Design review of a minibinder against a recombinase family protein

The target was a recombinase family protein from Erysipelotrichales, possibly a single domain of it.

Target sequence: MQKKKAWIYARVSERTQRNLIFYQKDLLCSLAEHMNLEVCGFVHEITKGNTLNTKGIRDILVHVRRKDFDVLLIYDWTRLVIYRDLFMEFKMFCDQHHVSILTIQDIETRFLG

Starting binder sequence: NARKIKIDLRAALLAFAFQAGELGKKELKKENKKIVKEFKKAAKKGGDDKKVKKEYKKLKKKMKKIAKKL

Here is the predicted structure of the unmutated complex.
Amino acid sequence: MQKKKAWIYARVSERTQRNLIFYQKDLLCSLAEHMNLEVCGFVHEITKGNTLNTKGIRDILVHVRRKDFDVLLIYDWTRLVIYRDLFMEFKMFCDQHHVSILTIQDIETRFLG
Amino acid sequence: NARKIKIDLRAALLAFAFQAGELGKKELKKENKKIVKEFKKAAKKGGDDKKVKKEYKKLKKKMKKIAKKL
């Protein structure tokens, strides 16, 4: 049976927070392994998260348009962008291309309380 | 290497919670909360890598047994 495919995105606002990128990567990669997802790529950025127009997000969007993966893994929605309306715009585009977004925050709030 | 073991254990619990939740099985939600509580207690107490690894294996095995019954 063919595994579903995942990309991972991690972001911090400052270079001094770079270790948090590695924490996000380690956790999300391990989550993908336990969920039997094939990790196809990992993108990380040091940006303020105030725009969707960044190199890392453009790279993810190329793969979304190609429909070559199934799930984007991020820690929480603010790791993508800090404004909810921009996140919802990104989510709508992913949904149109059948890419779901799964966050640690969603799992914790919905299933673990 | 306790850091990596703790991260893997958190990921395993998150994966189990997601899979159980996708199946819509409310009875498993109660058992999952008990397992998470036991894990958090073990992680906060600290300890050597062997003890953390042993508790991880016990919890993972228990979760797999529950998932197979579904």

All structures here were modeled, and every effect on binding is a computed estimate that has not been tested by experiment.

1. With Arg10Phe+Ala11Tyr+Lys33Phe made in the starting binder, binding was predicted to be far poorer. Binder Arg10 had hydrogen-bonded to target Tyr23 and Tyr75 and formed a salt bridge with Glu108, while binder Ala11 lay against target Ser30 and Leu31. The variant could not be placed reliably. Lost polar contacts or crowding may have been responsible, but no change was isolated.

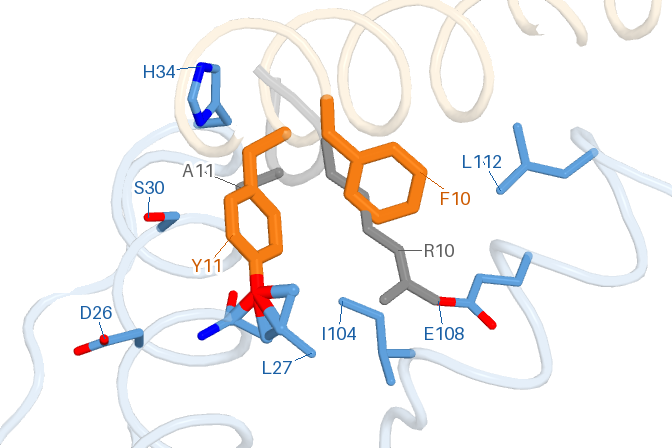
Arg10Phe+Ala11Tyr near target Leu27, Ser30 and Glu108, with old side chains gray, new ones orange and target residues blue. Dashes in these pictures mark polar contacts in a single prediction; some don't hold up in repeat predictions, and the text doesn't count them.

2. Ile7Tyr, in the binder's first helix, was predicted to disfavor binding. Isoleucine had rested against target Tyr23, Asp26 and Leu27, and with tyrosine no dependable complex emerged. The aromatic ring may have fitted this patch less well than a compact aliphatic side chain.

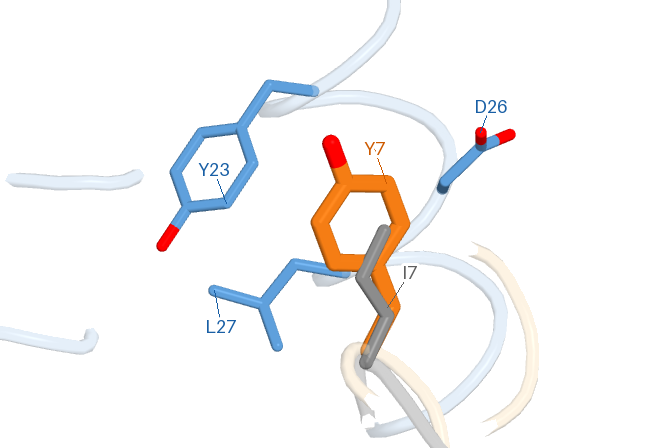
Ile7Tyr beside target Tyr23, Asp26 and Leu27.

3. The Ala11Ile+Ala17Leu+Lys60Thr variant, set against the working design, was a much weaker predicted binder, with no settled position on the target. The alanines had met target Ser30 and Leu31, and Leu112, respectively, whereas binder Lys60 had no lasting contact. Extra bulk at the interface was a plausible cause.

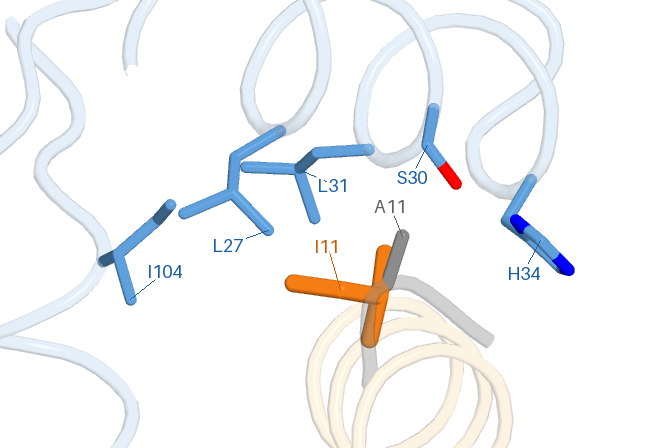
Ala11Ile with target Leu27, Ser30, Leu31 and His34.

4. For Arg3Pro+Asp8Ile+Leu14Ile, the upshot was far worse predicted binding and an uncertain placement. The changes removed binder Arg3's salt bridge to target Asp26 and binder Asp8's hydrogen bonds to target Ser30 and His34, and reshaped the side chain facing target Ile104 and Ile107. Any of these could have contributed.

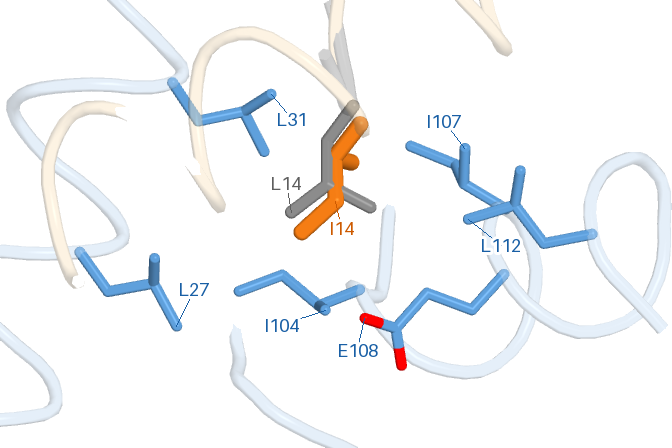
Leu14Ile among target Leu27, Leu31, Ile104 and Ile107.

5. If Leu14Glu was made alone, binding was expected to be much poorer. Leucine had nestled against target Ile104 and Ile107, and the variant gave no trustworthy bound structure. This hydrophobic patch probably suited leucine and could not repay the cost of burying a charge.

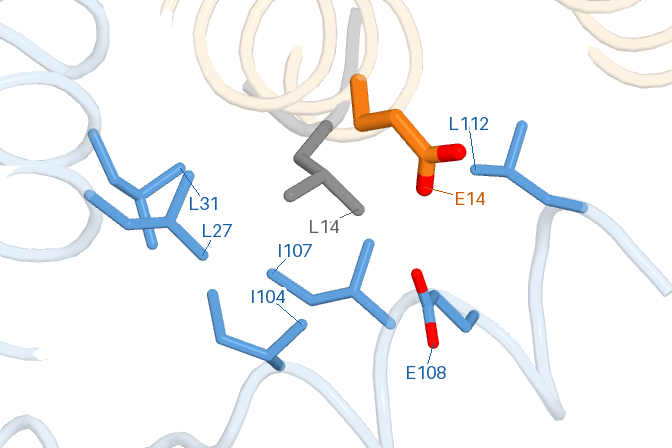
Leu14Glu, laid onto the earlier design's pose, near target Ile104 and Ile107.

6. Ala15Ile, within the binding helix, strongly disfavored modeled binding. Alanine had sat against target His34, and with isoleucine the binder's position became uncertain. There was probably too little room there for a branched side chain.

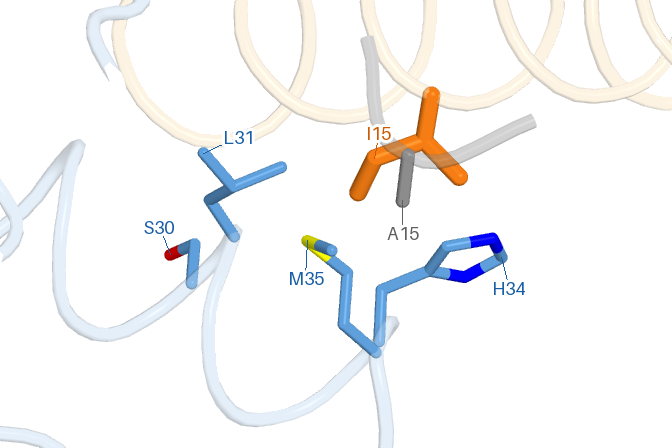
Ala15Ile near target Ser30, Leu31, His34 and Met35.

7. The Gly21Ala variant was a stronger predicted binder than the starting sequence and became the working design. Glycine had only grazed target Phe111, whereas alanine packed against it, although binder Phe18 lost its own contact with that ring. The methyl group may have filled a gap while also steadying the helix.

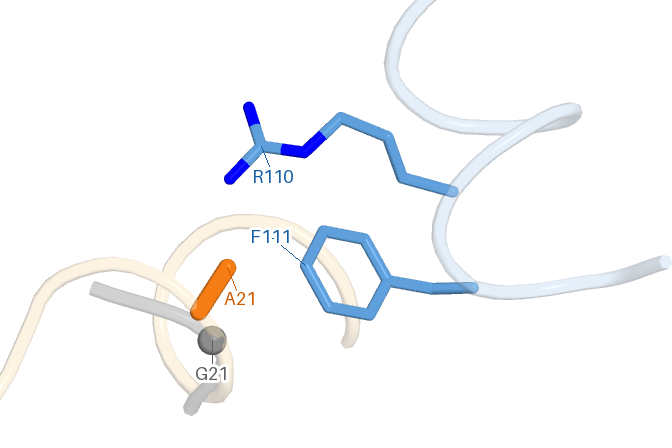
Gly21Ala beside target Arg110 and Phe111.

8. The verdict on Leu14Met was worse predicted binding. Methionine kept leucine's contacts with target Leu27, Ile104 and Ile107 and also reached Glu108, so the contacts alone did not explain the decline. Leucine's shape may have fitted better than a longer, more flexible chain.

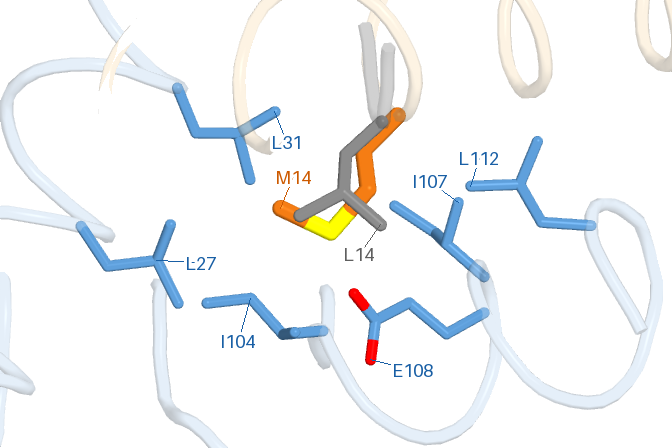
Leu14Met among target Leu27, Ile104, Ile107 and Glu108.

9. With Lys4Arg+Phe18Tyr+Lys40Arg, binding was expected to be better, and all three changes were carried forward. Binder Arg4 kept the salt bridge to target Asp26, and binder Tyr18 still lay against target Met35, Leu102 and Ile107. Position 40 had no persistent contact before or after. These unchanged contacts neither explained the gain nor singled out a change.

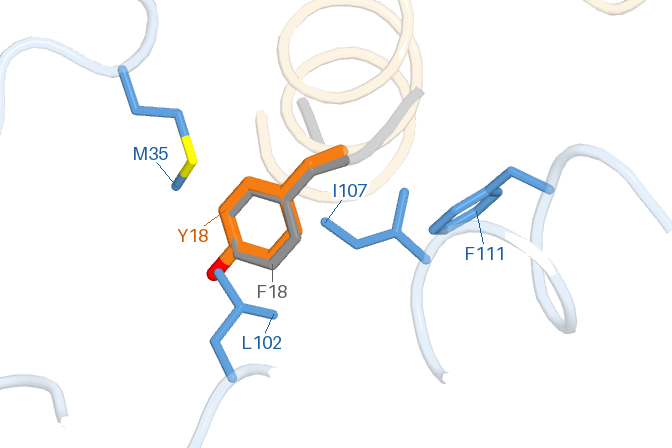
Phe18Tyr with target Met35, Leu102, Ile107 and Phe111.

10. Glu38Leu, in the binder's second helix, disfavored computed binding. Glutamate had touched target His34 and hydrogen-bonded to it, while leucine held no lasting contact. Losing that polar interaction with nothing in return was a likely reason.

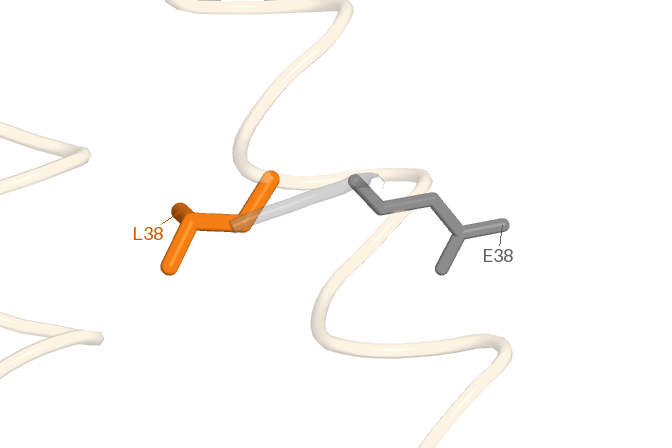
Glu38Leu, with the old binder laid onto the new pose and no target residue close enough to draw.

11. The Lys29Leu variant, compared with the working design, was a far stronger predicted binder and replaced it. Lysine had made no steady contact from the second helix, but leucine reached target Phe111, plausibly extending the hydrophobic interface. Binder Arg10, Leu14 and Lys33 gained packing with target Tyr75, Glu108 and Leu112, respectively. The improvement came even though binder Asp8 and Glu38 lost hydrogen bonds to target His34, and binder Leu13 left target Leu112.

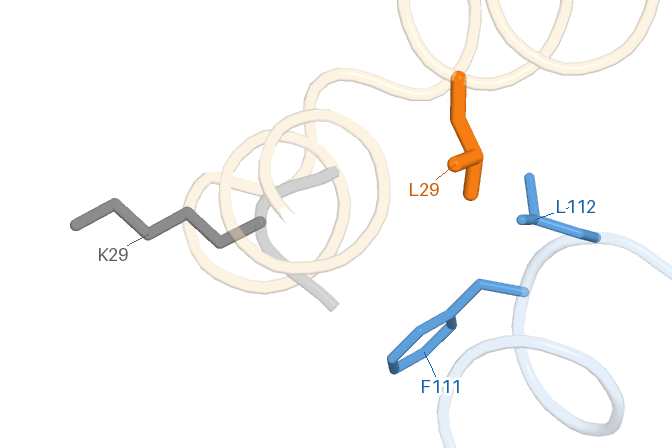
Lys29Leu near target Phe111 and Leu112, with the old binder laid onto the new pose.

12. For Ala12Phe, the result was better predicted binding, and the change was kept. Both side chains contacted target His34, but phenylalanine presumably offered its ring a broader surface. Binder Asp8 also regained its hydrogen bond to that histidine.

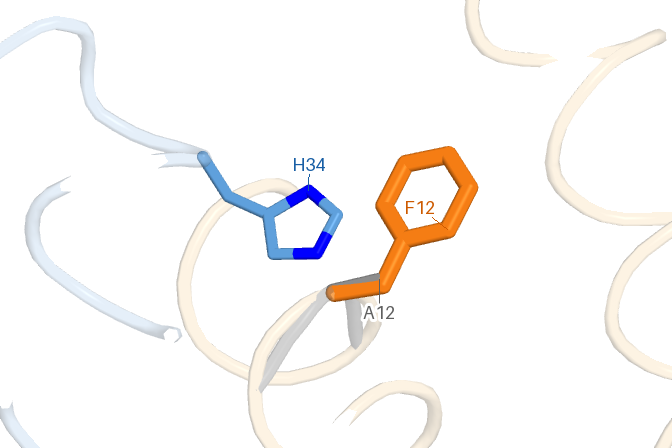
Ala12Phe beside target His34.

13. If Ile7Lys was introduced, binding was expected to be far poorer. Lysine still met target Tyr23, Asp26 and Leu27 and formed a salt bridge with Asp26, but binder Arg3 lost its bridge to that residue. The change apparently traded one ion pair for another while giving up isoleucine's hydrophobic fit.

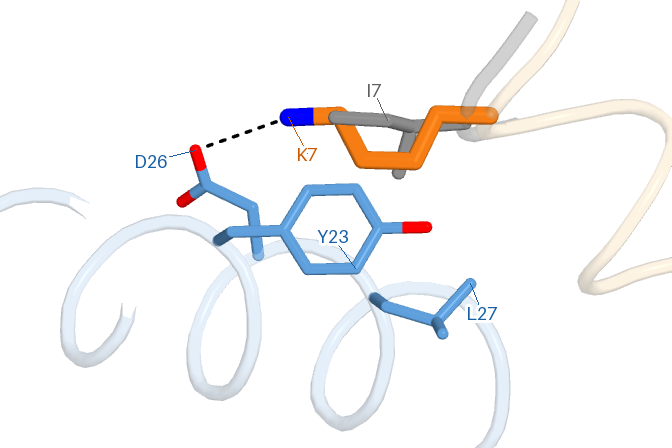
Ile7Lys with target Tyr23, Asp26 and Leu27.

14. Ala17Phe, in the first helix, was predicted to disfavor binding heavily. The ring kept alanine's contact with target Leu112 and added Phe111, while binder Lys33 lost its contact with target Leu112. Bulk here may have kept the second helix from settling against the target.

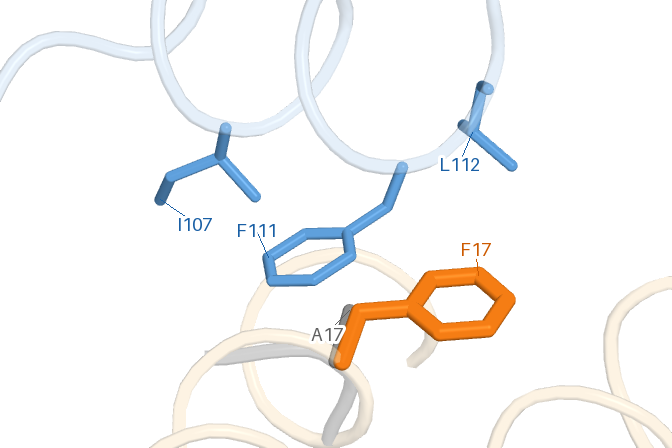
Ala17Phe near target Ile107, Phe111 and Leu112.

15. The Gln19Glu variant was predicted to bind about as well as the working design and was not adopted. Glutamine had only brushed target His34 and Met35, and glutamate made no regular contact, suggesting a peripheral position.

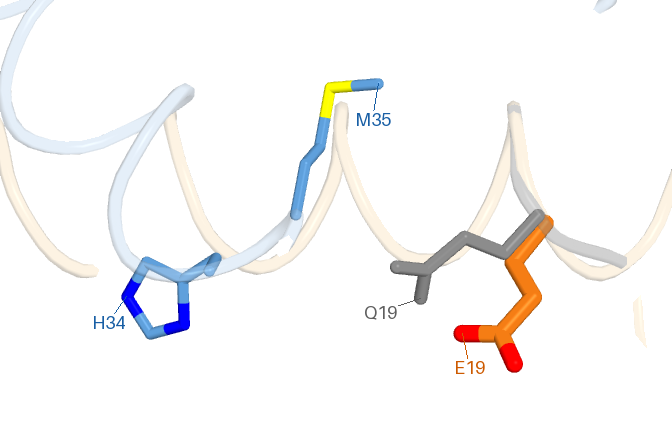
Gln19Glu near target His34 and Met35.

16. Ala11Ile, taken alone, came out far worse in predicted binding. Isoleucine still contacted target Ser30 and Leu31, and binder Leu14, Ala17 and Gln19 gained contacts with target Leu112, Phe111 and Met35, respectively. However, binder Arg3 lost its salt bridge, and binder Ile7 came away from target Tyr23 and Asp26. The larger side chain seemingly levered up the start of the helix, consistent with both earlier variants that enlarged position 11.

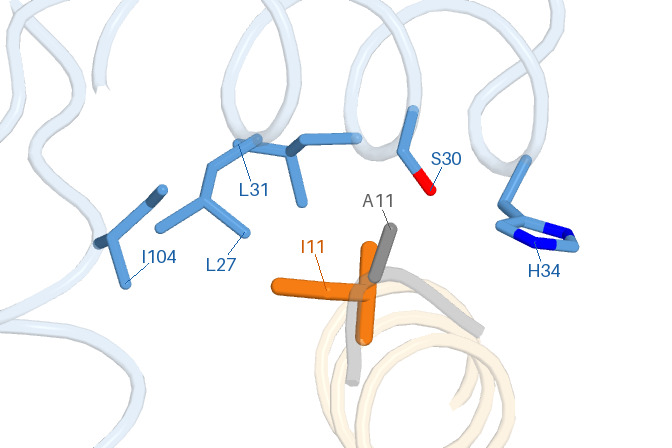
Ala11Ile among target Leu27, Ser30, Leu31 and His34.

The best design was variant 12, which carried Lys4Arg+Ala12Phe+Phe18Tyr+Gly21Ala+Lys29Leu+Lys40Arg and was predicted to bind far better than the start. In its confidently modeled interface, binder Lys33 and Val36 lay against target Leu112, and binder Arg40 formed a salt bridge with target Glu108. Binder Leu29's contact with target Phe111, seen when it was introduced, was not among the final model's steady contacts.

Final binder sequence: NARRIKIDLRAFLLAFAYQAAELGKKELLKENKKIVKEFRKAAKKGGDDKKVKKEYKKLKKKMKKIAKKL

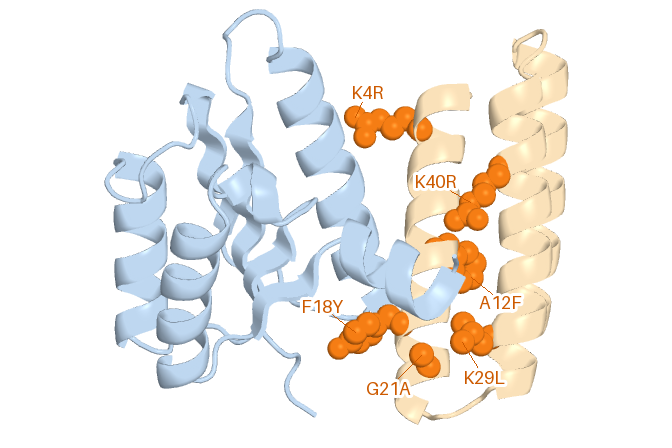
The whole final complex, with the target pale blue, the binder pale orange and side chains that differ from the start as orange spheres.

The predictions favored an interface carried by the binder's first helix, with closely fitting aliphatic side chains: Ile7 against target Tyr23 and Leu27, and Leu14 against target Ile104 and Ile107. Aromatic rings suited binder position 12, facing target His34, and position 18, facing target Met35, Leu102 and Ile107. Alanine at 21 and leucine at 29, both near target Phe111, each improved predicted binding. The favored designs also retained polar partners, though none was changed alone: binder Arg3 for target Asp26, binder Asp8 for target Ser30 and His34, and binder Arg10 for target Tyr23, Tyr75 and Glu108.

The predictions argued against enlarging the binder's alanines at 11, 15 and 17, putting charged or differently shaped side chains at 7 or 14, and exchanging its Glu38 for leucine. Added bulk was favored at positions 12 and 21, but elsewhere an extra contact often accompanied weaker predicted binding.